# Substitutions in a nanobody designed against UPF0102 protein DD412_04660

The target, UPF0102 protein DD412_04660 from Alphaproteobacteria: MAISNLKTKQKYEQKGRFAERWAALFLQLKGYKILKRRYQNPLGEIDLILQKGRSIIFCEVKARRSLKTGLEAFSPHQQRRITNGARHFQTRHPAFQSYDYRFDYLIVYGWRCHHLKNAWQ

The starting binder, a 120-residue nanobody: QVQLVETGGGLVQAGGSLRLSCAASGNISSLDIMGWFRQAPGKQRELVAAIPSGRKTAYADSVKGRFTISRDNTKGSVYLQMNSLKPEDTAVYYCAADDAGSWTLQWPYWGRGTQVTVSS

This is the structural model for those sequences.
Amino acid sequence: MAISNLKTKQKYEQKGRFAERWAALFLQLKGYKILKRRYQNPLGEIDLILQKGRSIIFCEVKARRSLKTGLEAFSPHQQRRITNGARHFQTRHPAFQSYDYRFDYLIVYGWRCHHLKNAWQ
Amino acid sequence: QVQLVETGGGLVQAGGSLRLSCAASGNISSLDIMGWFRQAPGKQRELVAAIPSGRKTAYADSVKGRFTISRDNTKGSVYLQMNSLKPEDTAVYYCAADDAGSWTLQWPYWGRGTQVTVSS
């Protein structure tokens, strides 16, 4: 019983860590360059900052059991935090100021990913 | 601590095939995921195929159906079978690996690369 509960907690923690690795792998296979991981700024943390062509993409990664629960986890509060963090990134990286900025959502469930491009402004 | 060595590159005509091999040595028991990147002249390096712990293969759209990644866990080797090659596949191909201790997929281990040239 106690060993089973520990394995369950370890499985959830491992599943979250695998989801971040799987998200990064999925995006690299789609041609995105990862510029930053877990970008720290005064307003919090951005999971991934990516580049593709002349676009800079701020991507939030959510690991859930299903696509439906991933879509339901879409939080306006977190979206505002990431949007403000993107301004922080822009002021710190003047070489990218002429680039298009985009906010994406990536849902990881099992071994599948659902990538919502331009998921908020 | 982990060394990766690619072999099997060369010159081939369009429509042809090549098989790349990557031999891993050193502390290879810690490796979780292996993959193949490529870099064409003047382009960014791109991931083309990956195989985590031998469970599931994943491919870039540009190579799906033509390339097959496989892994021999006994030898610590990874392979890339490349069929129906196109001039656009011309690049230096790199074997890369990451270990289970890294949750951020940093790809700390790289081979020296092997040149693949596809003539039209």
């Amino acid at each position: 019983m106690a060993i089973s509960n520990l394995k369950t907690k370890q499985k959830y923690e491992q599943k979250g860590r695998f989801a971040e690795r799987w998200a990064a792998l999925f995006l690299q296979l789609k041609g995105y360059k990862i510029l930053k991981r877990r970008y720290q700024n005064p307003l919090g943390e951005i999971d991934l900052i990516l580049q593709k062509g002349r676009s800079i993409i701020f991507c939030e990664v959510k690991a859930r059991r299903s696509l439906k629960t991933g879509l339901e986890a879409f939080s306006p509060h977190q979206q505002r935090r990431i949007t403000n963090g993107a301004r922080h990134f822009q002021t710190r990286h003047p070489a990218f100021q002429s680039y298009d900025y985009r906010f994406d959502y990536l849902i990881v469930y099992g071994w599948r990913c659902h990538h919502l491009k331009n998921a908020w402004q | 601590q982990v060394q990766l060595v690619e072999t099997g590159g060369g010159l081939v005509q369009a429509g042809g095939s090549l098989r790349l091999s990557c031999a891993a040595s050193g502390n290879i028991s810690s490796l979780d995921i292996m993959g193949w990147f490529r870099q064409a002249p003047g382009k960014q390096r791109e991931l083309v195929a990956a195989i985590p712990s031998g469970r599931k293969t994943a491919y870039a759209d540009s190579v799906k159906g033509r390339f097959t990644i496989s892994r021999d866990n006994t030898k610590g080797s990874v392979y890339l079978q490349m069929n129906s090659l196109k001039p656009e596949d011309t690049a230096v191909y790199y074997c890369a690996a990451d270990d289970a201790g890294s949750w951020t997929l940093q790809w700390p281990y790289w081979g020296r690369g092997t040149q693949v040239t596809v003539s039209s």

Both chains are numbered sequentially, without an antibody numbering scheme. All structures and binding effects here come from computation, not experiment.

The site centers on a target helix carrying R21, A24, L25 and Q28, along with nearby R37. The binder's D32 (CDR1) and D98 (CDR3) form salt bridges with target R21, while its I33, L47, A50 and L105 cover nonpolar surface along the helix. Each mutant is compared with the template, the best design up to that point, which is initially the starting nanobody.

## L105I

The predicted outcome of L105I is a loss of affinity. In CDR3, leucine lies against target R21, A24 and L25, and its backbone hydrogen-bonds to target R37. Isoleucine loses A24 and that bond, although binder T104 gains a backbone bond to target R21. Branching next to the backbone probably fits this spot less well. Leucine stays.

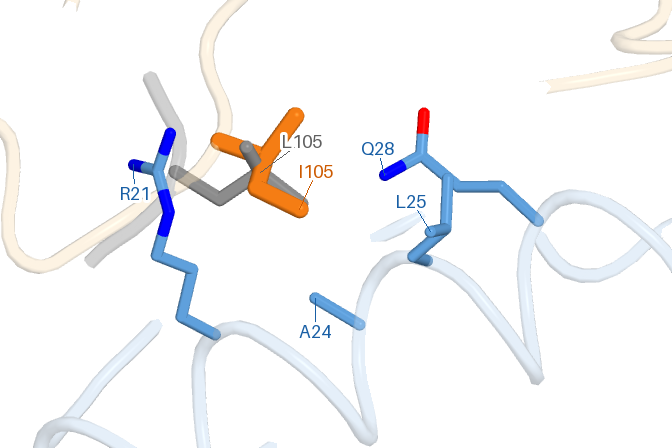
L105I beside target R21, A24, L25 and Q28, with the old side chain gray, the new one orange and target residues blue. Dashes in these pictures mark polar contacts in a single prediction; the description keeps to bonds found in a majority of the models.

## K56R + D98R + L105V

K56R + D98R + L105V is predicted to weaken binding greatly. In the template, K56 of CDR2 rests on target W111, D98 pairs with target R21, and L105 covers the helix. The mutant cannot be placed reliably, so its contacts are unknown. Reversing the charge facing R21 and shortening residue 105 are both plausible causes, but they cannot be separated. None of the three is kept.

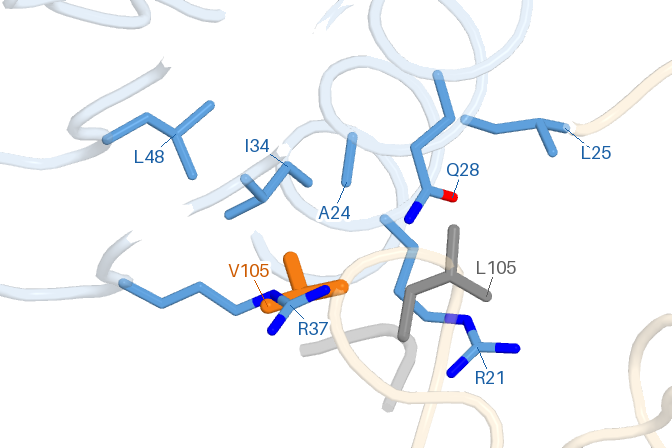
L105V near target R21, A24, L25 and R37, with the mutant overlaid on the earlier design's pose.

## S102N

Against the target, S102N is expected to perform on par with the template. Serine 102 in CDR3 makes a backbone hydrogen bond to target R21, whereas asparagine only grazes that residue. The bond appears dispensable in this setting, and the template is unchanged.

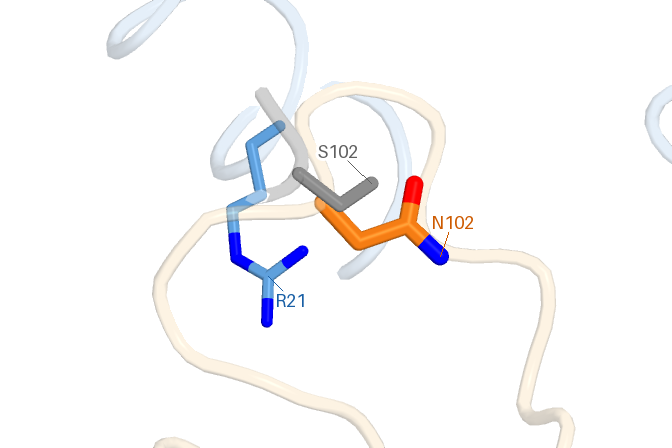
S102N next to target R21.

## T104W

The modelled complex with T104W is tighter than that with the template. Threonine, in CDR3, touches only target R37. Tryptophan keeps the backbone hydrogen bond to R37 and spreads across target E20, R37, R38, D47, L48 and V61, while binder S102 gains a hydrogen bond to target R21. The broad indole ring probably helps by covering both hydrophobic residues and the aliphatic stems of charged ones. This mutant becomes the template.

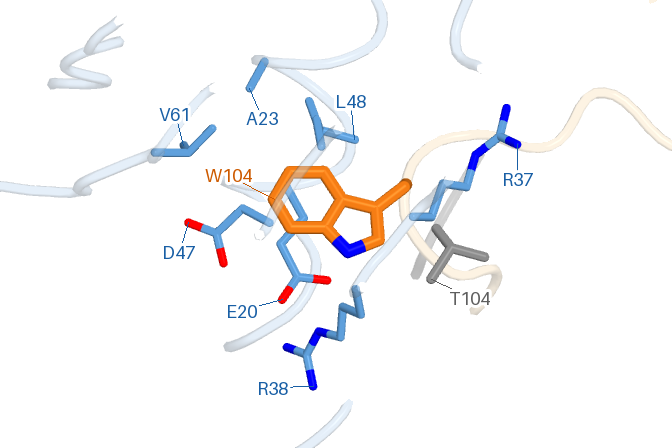
T104W among target E20, R37, R38, D47, L48 and V61.

## W104V

Compared with the template, W104V produces much looser predicted binding. Valine reaches only target R37 and loses the backbone bond to it. Elsewhere, binder I33 leaves target L25, K56 leaves target W22, and S102 loses a hydrogen bond to target R21, although binder L47 and W107 gain contact with L25. This interface seems to rely on the reach of tryptophan, which is retained.

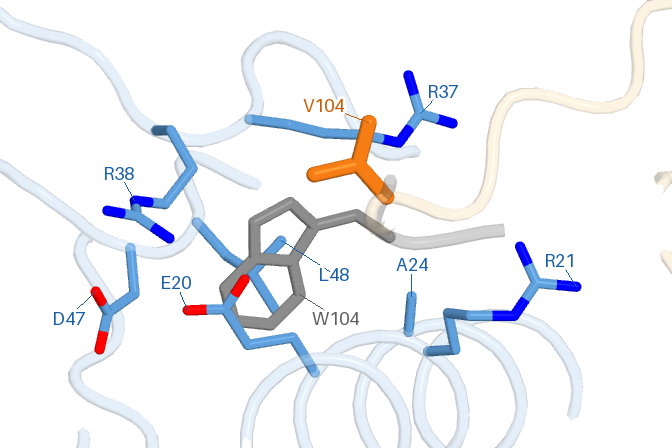
W104V with target E20, R37, R38, D47 and L48.

## D99I

D99I is predicted to be as effective a binder as the template. Residue 99 of CDR3 hydrogen-bonds to target R21 through its backbone, which isoleucine does as readily as aspartate. The substitution is not adopted.

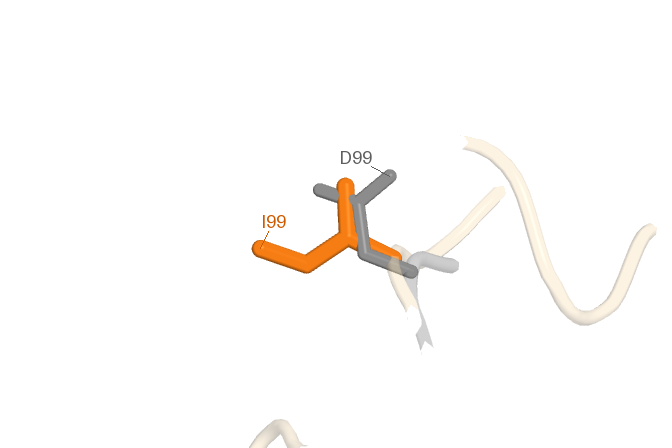
D99I, with no target residue close enough to show.

## I33V + Y59I + G101L

For I33V + Y59I + G101L, the prediction is a large loss of affinity. Shortening I33 in CDR1 removes its contact with target L25 and leaves it just brushing target R21. Binder positions 59 and 101 remain marginal, near target L29 and R17 respectively. Binder K56 loses target W22 and W111, while R55 picks up W111. Poorer hydrophobic coverage may be responsible, but no single substitution can be blamed, and all are discarded.

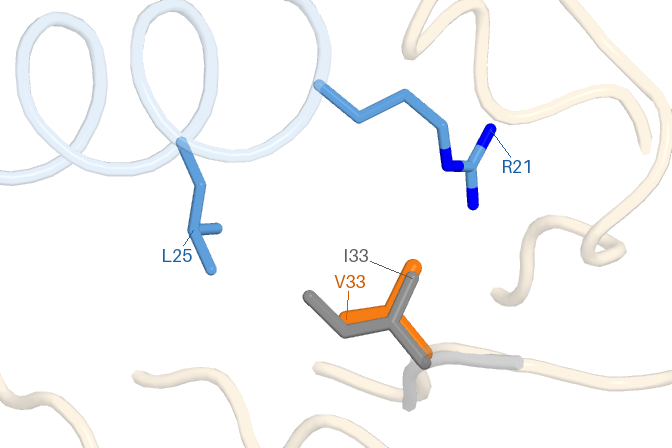
I33V beside target R21 and L25.

## W107Q

W107Q greatly weakens computed binding. The CDR3 tryptophan hydrogen-bonds to target Q28, and the glutamine mutant yields no dependable binding arrangement. Since glutamine can also donate hydrogen bonds, the ring's bulk or rigidity probably matters, perhaps by supporting the loop. W107 stays.

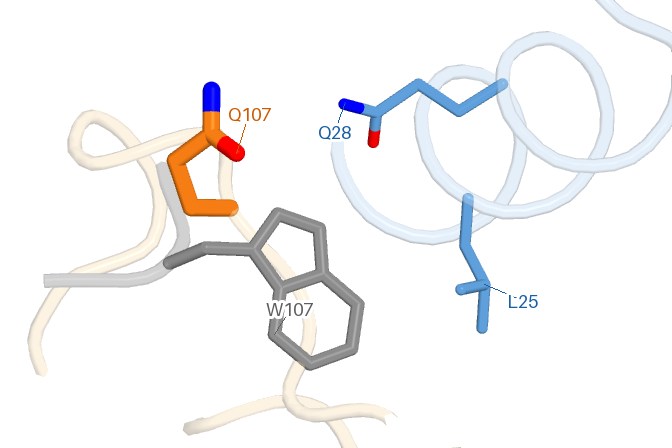
W107Q near target L25 and Q28.

## D99T

D99T performs about as well as the template in the prediction. Threonine preserves the backbone bond to target R21, and binder W103 loses contact with target R38 at no evident cost. Aspartate remains.

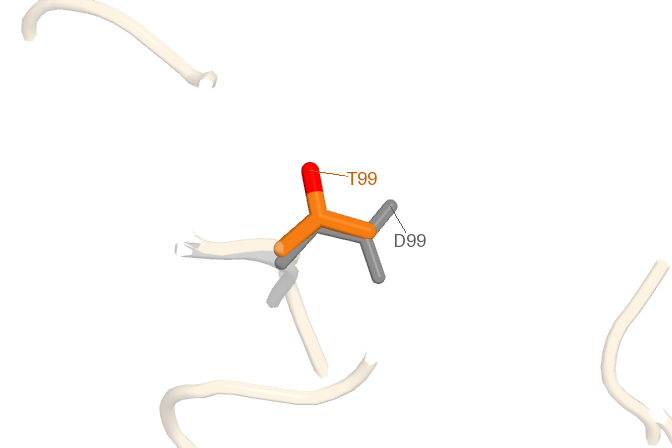
D99T, with no target residue within drawing range.

## P52Q

The complex with P52Q is predicted to be less tight than that with the template. Proline 52 in CDR2 lies at the fringe of target W22 and L25, and glutamine settles against W22. That added contact does not explain the loss. A polar amide may suit this hydrophobic surface poorly, and the mutant is set aside.

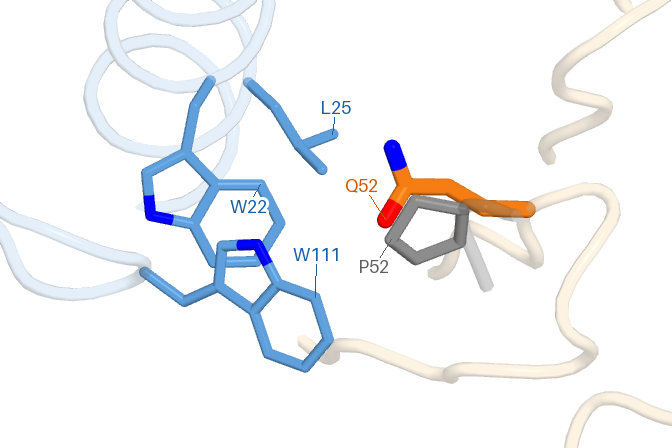
P52Q facing target W22, L25 and W111.

## S102Q

Relative to the template, S102Q gives looser modelled binding. Glutamine keeps the backbone bond to target R21 but loses serine's additional hydrogen bond. Binder W104 trades its backbone bond to target R37 for one to R21 and loses target D47, while binder I33 leaves target L25. The longer side chain apparently unsettles its neighbors, so serine is kept.

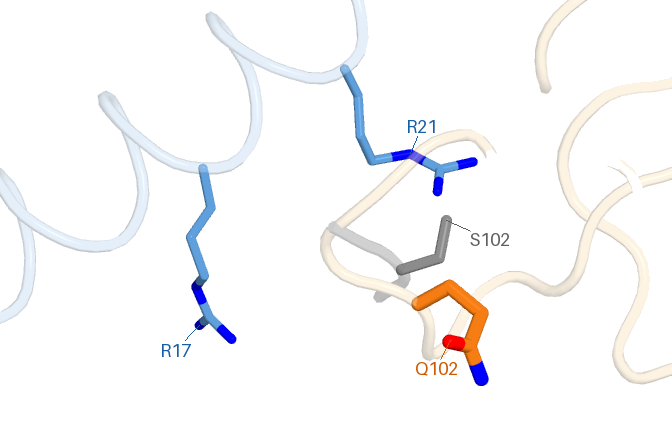
S102Q with target R17 and R21.

## D99G

D99G is expected to be as good a binder as the template. Even glycine maintains the backbone bond to target R21. Together with isoleucine and threonine, it suggests that this side chain contributes little. The template stands.

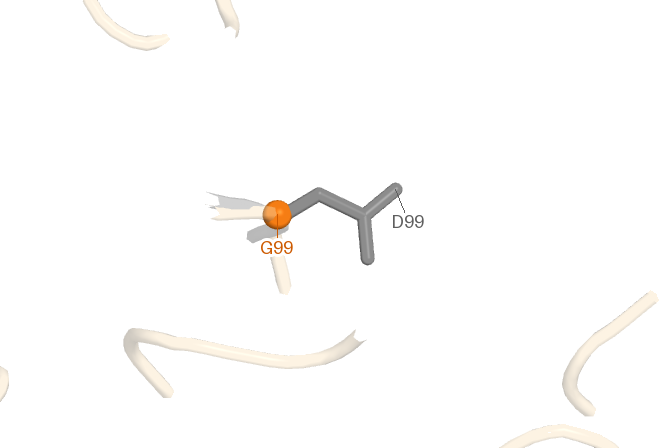
D99G, shown without target residues because none is near enough.

## W103R

The predicted outcome of W103R is a gain of affinity. Tryptophan 103 in CDR3 leans on target R17 and R38. Arginine keeps both contacts and also reaches target E20, forming a salt bridge. That pairing seems to outweigh the repulsion expected from the two target arginines. The template now carries W103R and T104W.

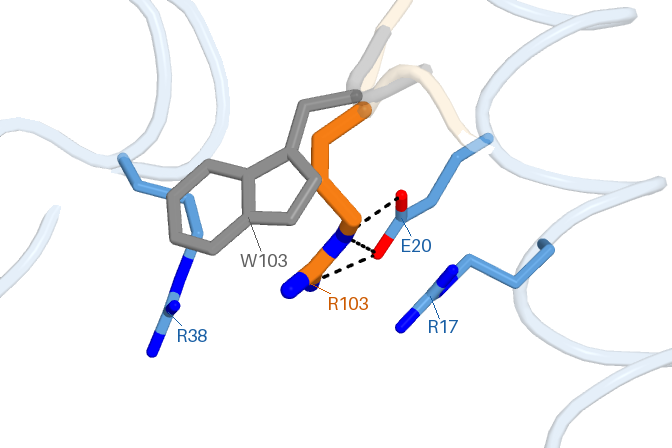
W103R among target R17, E20 and R38.

## Y59K

Y59K weakens predicted binding. Both tyrosine and lysine at this CDR2 position only skim target L29, so direct contacts offer little explanation. Binder A50 loses target L25, hinting at an indirect effect. Tyrosine is retained.

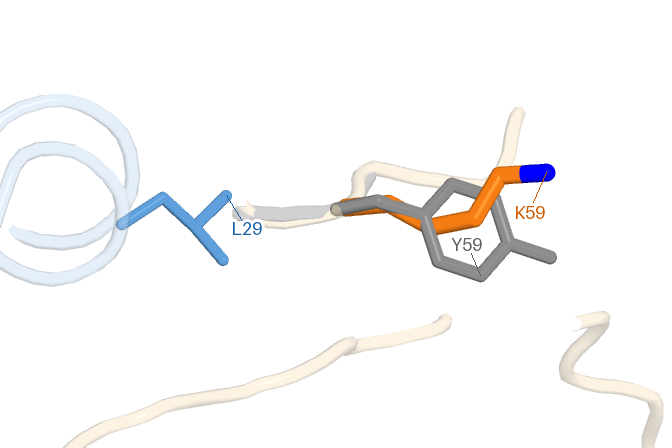
Y59K near target L29.

## R55Y

R55Y is computed to perform on par with the template. Arginine 55 in CDR2 has no lasting contact with the target, while tyrosine rests against target W111. The new aromatic contact brings no clear benefit and is not adopted.

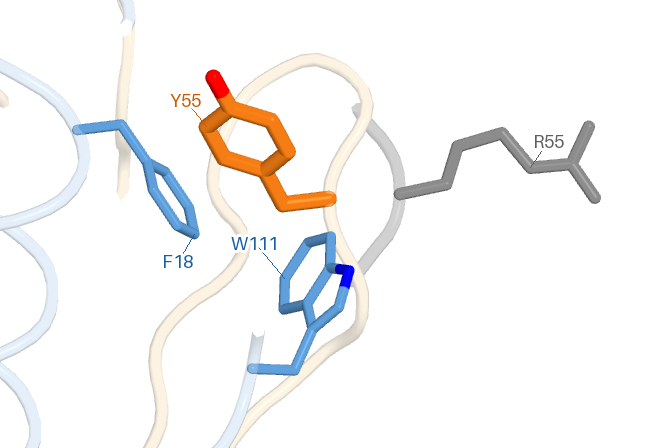
R55Y near target F18 and W111, with the old binder overlaid on the new pose.

## P52V + G54D + R55Y

The complex with P52V + G54D + R55Y is predicted to be tighter than that with the template. None of these CDR2 positions has a persistent target contact in the current template. V52 now sits against target W22 and W111, Y55 grazes W111, and D54 remains out of contact. Binder I33 shifts from target L25 to R21, L47 gains L25, and D98 regains its salt bridge with R21, while L105 loses R21.

A small hydrophobic residue between two tryptophans is an attractive explanation, particularly as R55Y alone is neutral. Neither P52V nor G54D is tested alone, however, so the gain belongs to the group. All three enter the template.

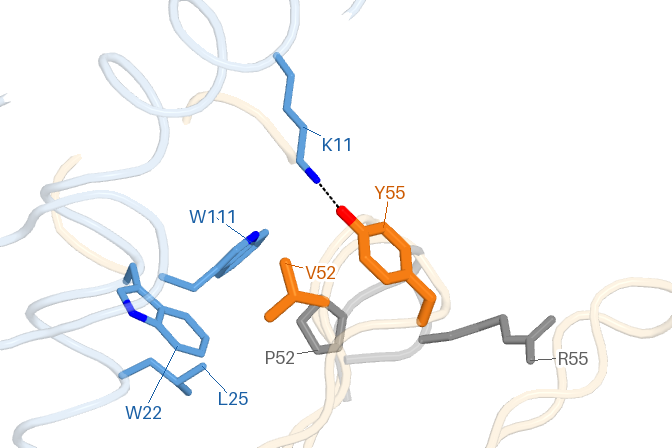
P52V and R55Y with target K11, W22, L25 and W111.

## D32L + A58Y + W104R

Compared with the template, D32L + A58Y + W104R produces much looser predicted binding. Binder L32 gives up the salt bridge to target R21 and touches target Y12 instead. Binder R104 loses tryptophan's backbone bonds, retains only target R37 and R38, and places a positive charge beside R38. Binder Y58 gains firm contact with target L25 and L29, but L47 and A50 lose L25, and K56 loses target W22. Any of the three substitutions could contribute, and none is kept.

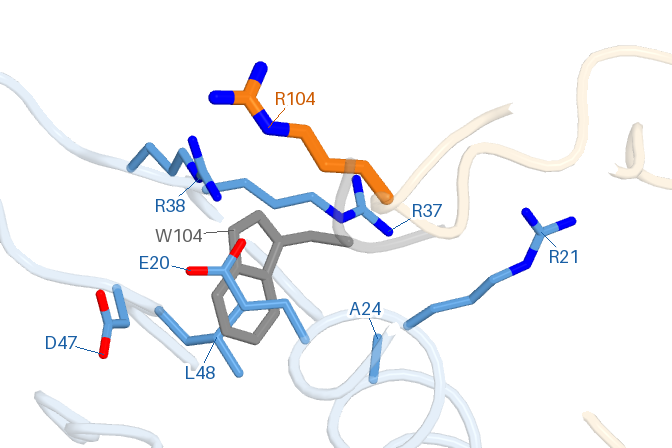
W104R amid target E20, R21, R37, R38, D47 and L48.

## W104V on the current template

Here W104V is predicted to be about as effective a binder as the template, in contrast to its earlier large loss. Valine touches only target R37 and R38 and loses the backbone bonds to target E20 and R37. Binder R103 also loses its salt bridge to E20, and S102 a hydrogen bond to target R21. Meanwhile, binder V52 gains target F18 and L105 regains R21.

These small gains do not fully explain the tolerance. The intervening substitutions may make the interface less dependent on residue 104. With no improvement, tryptophan stays.

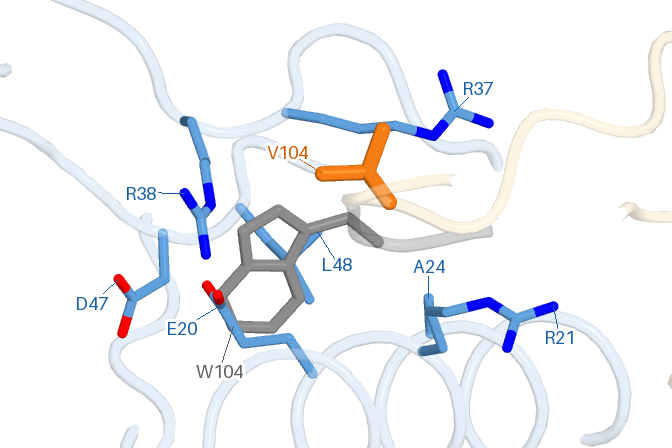
W104V beside target E20, R37, R38, D47 and L48.

## The resulting design

The best design carries P52V + G54D + R55Y + W103R + T104W. It is predicted to bind far better than the starting nanobody, and its interface is modelled with confidence.

Its sequence: QVQLVETGGGLVQAGGSLRLSCAASGNISSLDIMGWFRQAPGKQRELVAAIVSDYKTAYADSVKGRFTISRDNTKGSVYLQMNSLKPEDTAVYYCAADDAGSRWLQWPYWGRGTQVTVSS

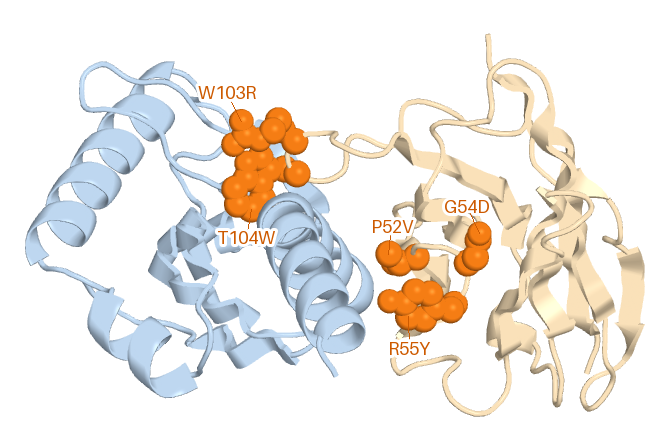
The whole final complex, with the target pale blue, the binder pale orange and side chains that differ from the start as orange spheres.

## What this target wants from a binder

The predictions favor a CDR3 that spans the target helix and the surface around target R37. In the binder, this means arginine at 103 to pair with target E20, leucine at 105 over target A24 and L25, and tryptophan at 107 against target L25 and Q28. Tryptophan is the favored residue at 104, where it reaches target L48 and V61, although its advantage over valine depends on the rest of the binder.

Around target R21, the favored design keeps acidic residues at binder positions 32 and 98 and a small polar one at 102. Position 99 works through its backbone and tolerates varied side chains. Binder L47 and A50 supply nonpolar cover for the helix, and framework D61 pairs with target K30. Target W22 and W111 are met by binder K56 and V52, the latter supported only as part of a group with D54 and Y55.

The predictions argue against isoleucine at 105, lysine at 59, and glutamine at 52, 102 or 107. Removing the acids that face target R21 also looks risky, though that evidence comes only from combined substitutions. An added contact does not always improve predicted binding, and a substitution's effect on one template may not hold on another.